The target is a YCII-related domain-containing protein from Pseudonocardiaceae.

Target sequence: MRIAAIIACFTCVSRVYISSMYIVLLEYIKPLAEVDYTLPDHVDWLNKQYEAGYFLASGRQTPRVGGVIITRPMPRGKLDALLATDPFAVQKLARHRVVEFRATKTAPELAKVNEAALT

Starting binder sequence: QSPYDVMKPVVRELERRYRDNDAKISEKELERLIRKHSSPELARKLIRNVRRIMRRKKSDSLTIRELKQYFGI

Co-folded model of the target and the binder:
């Protein structure tokens, strides 16, 4: 009984704990012409992540020095595995910089990723 | 001349003509517009990319919205 109660407590705590969100900054490290040739493959990769529910938003930086990806909550190891398959990383056209955060405030339409709303 | 320098005016011409981002653009029309705006070597590469995208999507056309997405416009 007491062991089962302790296990249930750990399970309950685990369910309250949510993963972080990430901002992924892509920095181009090759000329834009080379990047542009691979951009369609990168977009196909993005589409797979959107279909799987991993990404919230993405776009190109202004000026055109890279891109930005905003993820839904996920474990960091999952993100690292996804990013390793990005055609821009595979072809060494861009570097990823990852900013980790927990969304403690959001606009109403993003309440599903709001950490405070899950408590 | 980059893929972006070619595809931006192609998309802008299509936008002016169709005025609907969901308008479906045929491979033939895309090839014509791409050749109009680019060198033969770059046109060949871009047309190959367009065909590859269409094959992956199992479609014989791309919408203006899809063109903007795939070519960063």

All structures and outcomes described here are computed predictions, not laboratory measurements.

## Trial 1: Ser38Gly/Gly72Glu

In the starting binder, loop residue Ser38 has no stable target contact, while Gly72 in helix 4 hydrogen-bonds through its backbone to target Arg60. Variant Ser38Gly/Gly72Glu is predicted to be roughly affinity-preserving. Its placement on the target is uncertain, so contacts cannot explain the result, and the starting sequence remains the working design.

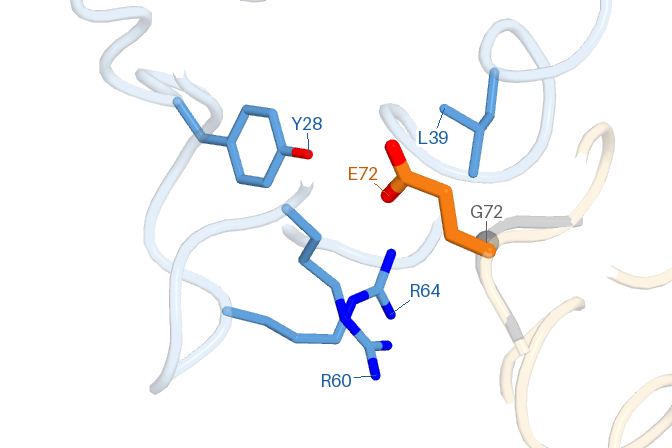
Gly72Glu is shown with the old residue in gray, the new in orange, and target Tyr28, Leu39, Arg60 and Arg64 in blue. Throughout, dashed lines are the polar contacts of just the one model drawn; some don't hold up in repeat predictions, and the text doesn't count them.

## Trial 2: Tyr70Leu

Binder Tyr70, in helix 4, rests against target Pro40, Val43 and Asp44 and hydrogen-bonds to Asp44. Carrying Tyr70Leu, the binder is predicted to be impaired in binding relative to the working design. No reliable binding geometry emerges, but leucine plausibly suffers from lacking both the broad ring and the hydroxyl.

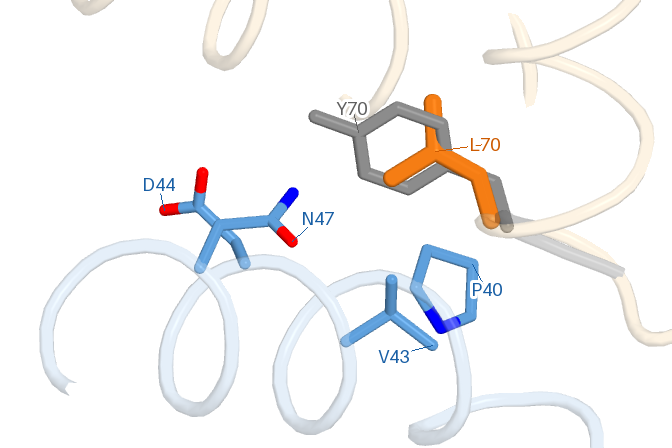
Tyr70Leu is shown with target Pro40, Val43, Asp44 and Asn47.

## Trial 3: Ser2Trp

Ser2, in the binder's N-terminal loop, lies against target Ala33. Predicted affinity after Ser2Trp is reduced. The new contacts are unresolved, although the large indole may be hard to accommodate where a serine sits.

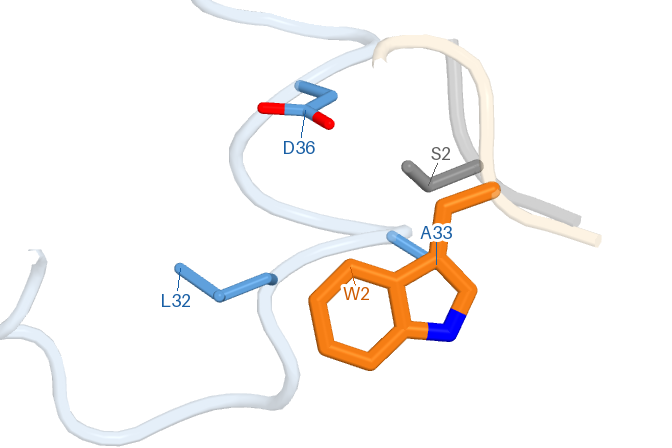
Ser2Trp is shown with target Leu32, Ala33 and Asp36.

## Trial 4: Ser2His/Gly72Asp

This pair alters binder Ser2, which touches target Ala33, and binder Gly72, whose backbone bonds to target Arg60. Variant Ser2His/Gly72Asp is modelled as affinity-lowering. The complex is too uncertain to interpret, and neither mutation can be blamed individually.

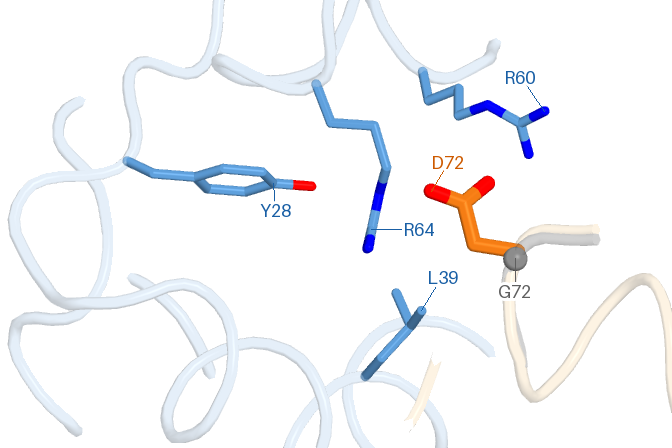
Gly72Asp is shown with target Tyr28, Leu39, Arg60 and Arg64.

## Trial 5: Tyr4Asp

Binder Tyr4, in helix 1, makes a backbone hydrogen bond to target Asp36 and both leans on and hydrogen-bonds to target Arg60. With Tyr4Asp, the binder is expected to bind less well than the working design. Its placement is unclear, but a carboxylate near target Asp36 could be repelled.

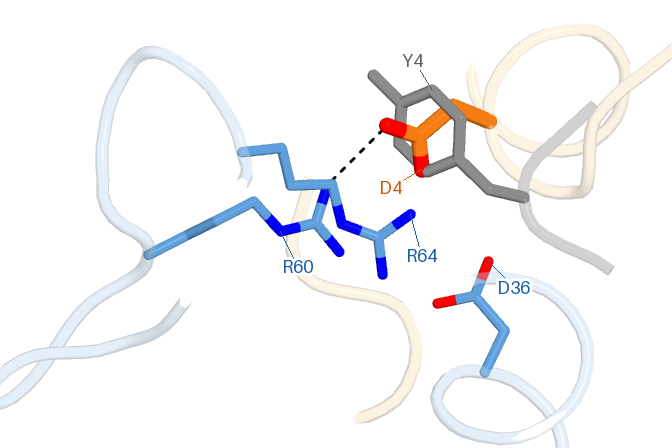
Tyr4Asp is shown with target Asp36, Arg60 and Arg64.

## Trial 6: Tyr4Leu/Phe71Val

Binder Tyr4, the partner of target Asp36 and Arg60, now changes together with Phe71 of helix 4, which only grazes target Leu39 and Pro40. Predicted affinity after Tyr4Leu/Phe71Val is greatly improved, and the variant becomes the working design.

Leu4 sits against target Asp36, and the backbone bond to target Arg60 passes from binder Gly72 to Val71. Binder Leu46 and Asn49 meet target Tyr37, while binder Ser2 and Leu42 lose their packing and Lys8 approaches the like-charged target Arg60. The smaller side chains may let the helices settle differently, though this trial cannot separate their contributions.

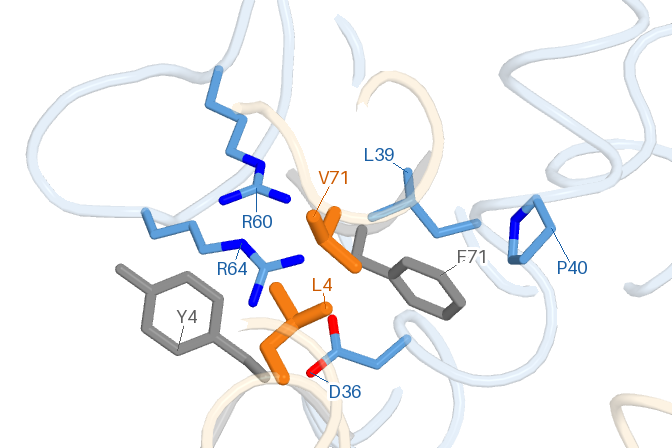
Tyr4Leu/Phe71Val is shown with target Asp36, Leu39, Pro40, Arg60 and Arg64.

## Trial 7: Pro3Phe/Asp22Glu

Binder Pro3, in helix 1, nestles among target Ala33, Asp36 and Tyr37, whereas binder loop residue Asp22 makes no lasting contact. Variant Pro3Phe/Asp22Glu is predicted to be strongly affinity-lowering. Phe3 retains only target Asp36, and binder Lys45 and Leu46 lose target Tyr37. Since Glu22 stays out of contact, the bulky ring is the likelier cause, although it is not tested alone.

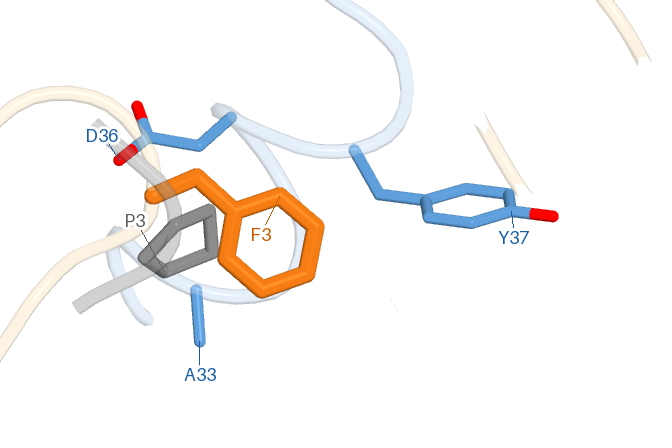
Pro3Phe is shown with target Ala33, Asp36 and Tyr37.

## Trial 8: Gln69His

In the working design, Gln69 of helix 4 hydrogen-bonds to target Asn47. Carrying Gln69His, the binder is severely impaired in predicted binding. The variant has no dependable bound arrangement; perhaps the rigid imidazole cannot match the reach of glutamine's amide.

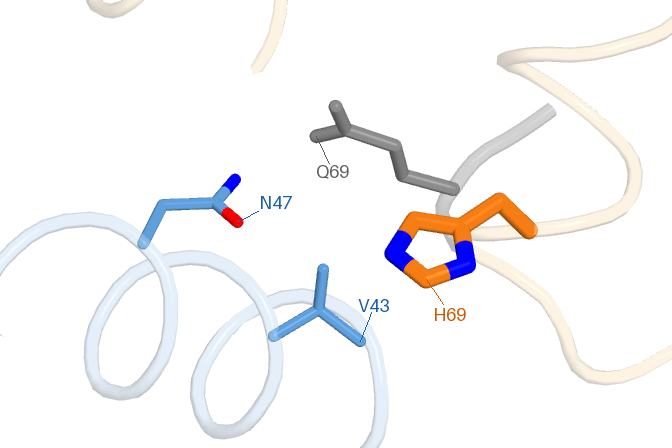
Gln69His is shown with target Val43 and Asn47.

## Trial 9: Leu42Ala/Val71Ile

Binder Leu42, in helix 3, brushes target Tyr37, and the backbone of binder Val71 bonds to target Arg60. Computed affinity after Leu42Ala/Val71Ile is sharply reduced. Ile71 keeps that bond and binder Gly72 adds another, but binder Leu4 leaves target Asp36, Asn49 leaves target Tyr37, and Lys8 withdraws from target Arg60. The binder appears to shift, and either mutation could be responsible.

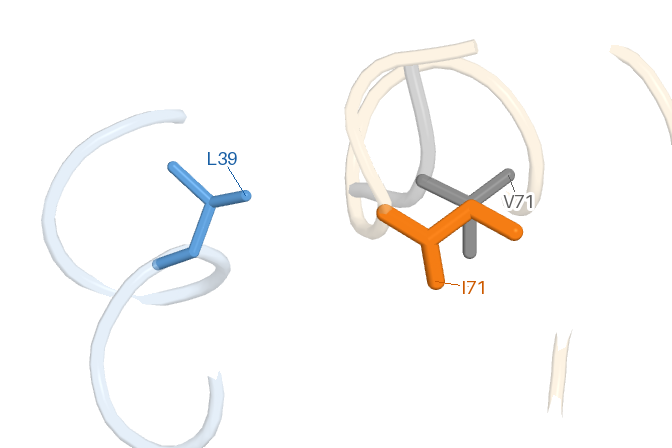
Val71Ile is shown with target Leu39.

## Trial 10: Arg56Asn

Binder Arg56, in helix 3, lies along target Asp41 and forms salt bridges with both Asp41 and Asp44. Variant Arg56Asn is modelled as strongly affinity-lowering. Its contacts cannot be assigned, but a short, neutral amide would be unable to replace either salt bridge.

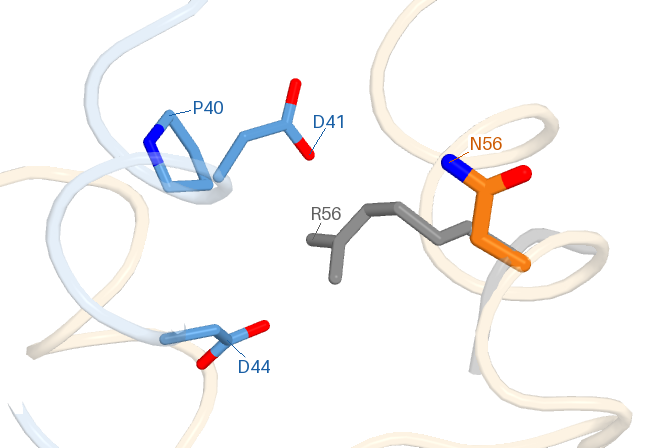
Arg56Asn is overlaid on the earlier design's pose, with target Pro40, Asp41 and Asp44.

## Trial 11: Ile73Trp

Ile73, the binder's C-terminal residue, has no consistent contact with the target. With Ile73Trp, the binder is improved in predicted binding, and the mutation joins the working design. Trp73 also finds no stable partner, and the only gain is binder Arg56 settling against target Asp44. The contacts therefore do not clearly explain the improvement.

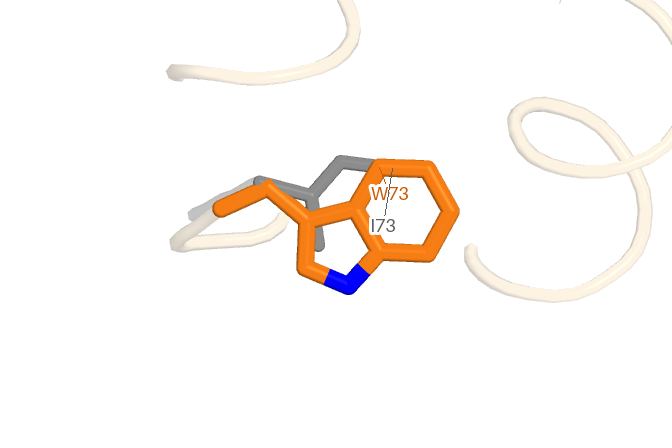
Ile73Trp is shown with no target residue near enough to draw.

## Trial 12: Arg56Tyr

Binder Arg56 now rests against target Asp41 and Asp44 and pairs with both charges. Predicted affinity after Arg56Tyr is greatly reduced. The bound geometry is uncertain, but as neither a small nor a large neutral residue substitutes for arginine, positive charge probably matters here.

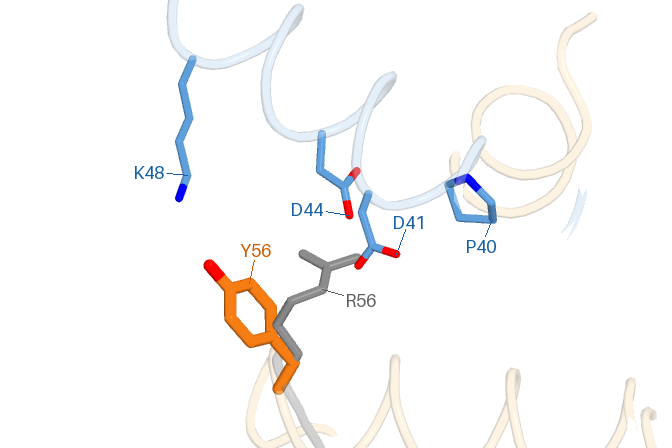
Arg56Tyr is overlaid on the earlier design's pose, with target Pro40, Asp41, Asp44 and Lys48.

## Trial 13: Lys57Leu

Lys57, the next residue in the binder's helix 3, forms a salt bridge with target Asp44. Variant Lys57Leu is predicted to be strongly affinity-lowering. It cannot be placed reliably, although the loss again suggests that this acidic patch needs cationic partners.

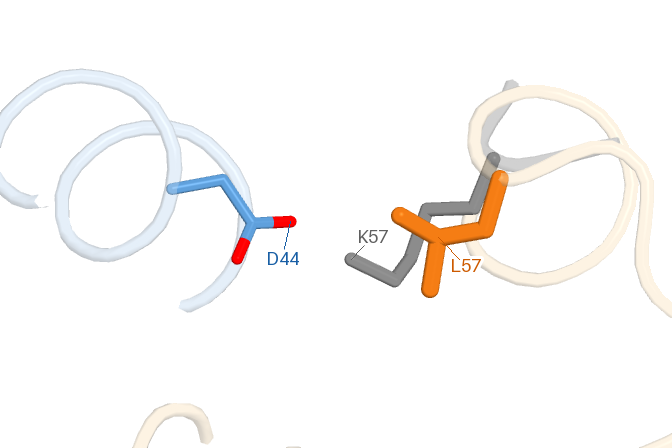
Lys57Leu is overlaid on the earlier design's pose, with target Asp44.

## Trial 14: Gly72Glu

Binder Gly72 makes only glancing contact with target Arg60 at this stage. Carrying Gly72Glu, the binder is predicted to bind better, and the mutation enters the working design.

Glu72 itself still only skims target Arg60, with no salt bridge evident. Instead, neighboring Trp73 gains contacts with target Leu26, Leu39 and His42. Replacing a flexible glycine may steady the end of helix 4 and position the indole. That would fit the lack of benefit in trial 1, where the tryptophan is absent, though other residues differ there too.

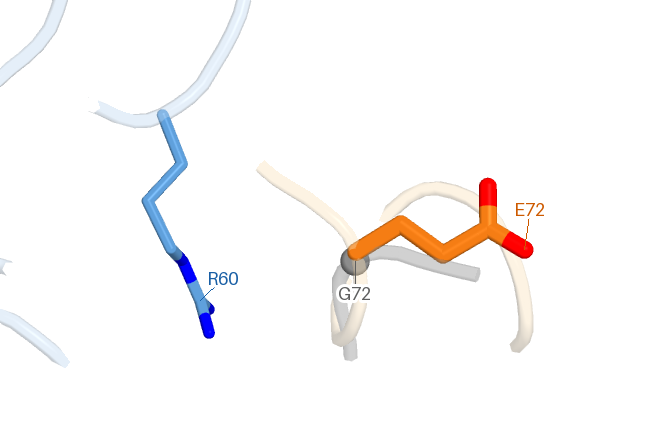
Gly72Glu is shown with target Arg60.

## Trial 15: Pro3Glu

Binder Pro3, which touches target Ala33, Asp36 and Tyr37, is now mutated alone. Modelled affinity after Pro3Glu is reduced. Glu3 gives up that packing and brings its negative charge near target Asp36. Binder Arg52 gains contacts with target Tyr37, but binder Lys45 and Leu46 lose theirs, and Val71 loses its bond to target Arg60. Repulsion and the loss of proline's compact fit probably both contribute.

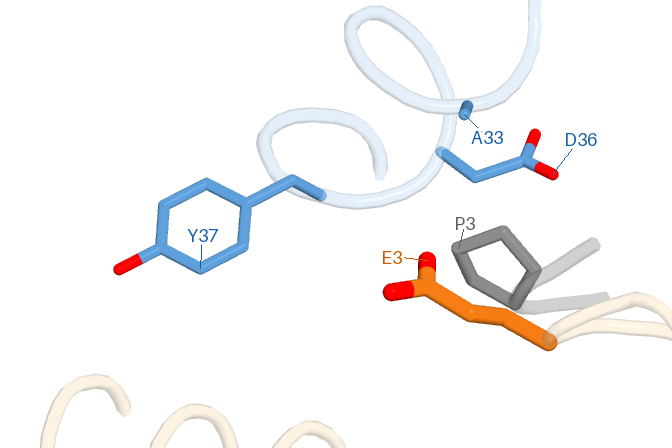
Pro3Glu is shown with target Ala33, Asp36 and Tyr37.

## Trial 16: Leu4Tyr

This mutation restores the original tyrosine in place of binder Leu4, which lies against target Asp36 and Leu39. Variant Leu4Tyr is computed to be strongly affinity-lowering.

Tyr4 recovers its hydrogen bonds to target Asp36 and Arg60, but leans on target Arg60 and Arg64 in place of leucine's partners. Binder Ser2 gains a bond to target Asp36, Gln69 trades its bond to target Asn47 for contact with Pro40 and Val43, and binder Arg56 loses its packing against target Asp44. Leucine seemingly seats the whole interface better, which supports a role for Tyr4Leu in trial 6.

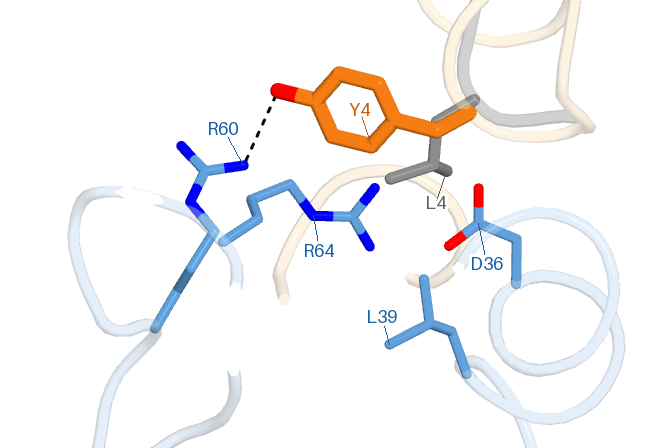
Leu4Tyr is shown with target Asp36, Leu39, Arg60 and Arg64.

## Trial 17: Leu42Ala

Binder Leu42, in marginal contact with target Tyr37, is shortened on its own. Carrying Leu42Ala, the binder is essentially unchanged in predicted binding, and the working design keeps leucine. Ala42 has no persistent contact, and binder Pro3 loses target Ala33. This tolerance points to Val71Ile as the likelier problem in trial 9, although the backgrounds differ.

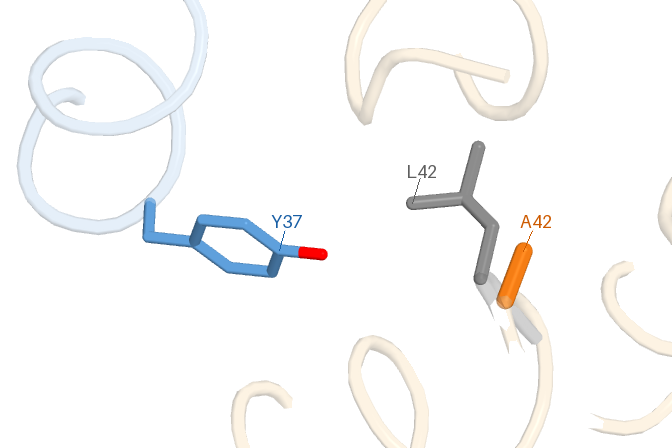
Leu42Ala is shown with target Tyr37.

## What the predictions favor

The best design is that of trial 14, which carries Tyr4Leu/Phe71Val/Gly72Glu/Ile73Trp and is predicted to bind far better than the start, with a confidently modelled interface.

Final binder sequence: QSPLDVMKPVVRELERRYRDNDAKISEKELERLIRKHSSPELARKLIRNVRRIMRRKKSDSLTIRELKQYVEW

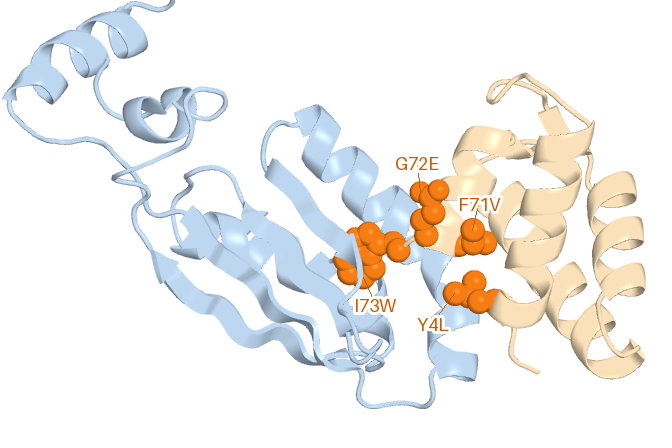
The final complex is shown with the target in pale blue, the binder in pale orange and the mutated side chains as orange spheres.

The predictions favor compact nonpolar residues at the start of binder helix 1, with Pro3 and Leu4 covering target Ala33, Asp36, Tyr37 and Leu39. In helix 3, Lys45, Leu46 and Asn49 surround target Tyr37, and Ile53 meets target Pro40. Long cationic side chains at binder positions 52, 56 and 57 complement target Asp41 and Asp44, with direct support from mutations at the latter two.

In helix 4, the preferred residues are glutamine at 69 for target Asn47, tyrosine at 70 for target Pro40, Val43 and Asp44, and probably a small valine at 71. With glutamate at 72, binder Trp73 occupies a largely hydrophobic site that includes target Leu26, Leu39, His42, Val43, Leu46 and Phe88, and hydrogen-bonds to target Ser58 and, through its backbone, Arg60.

The predictions disfavor acidic or aromatic residues at binder positions 3 and 4, tryptophan at 2, neutral replacements at 56 and 57, histidine at 69, leucine at 70 and extra bulk at 71, although the evidence against bulk at 3 and 71 comes only from paired mutations.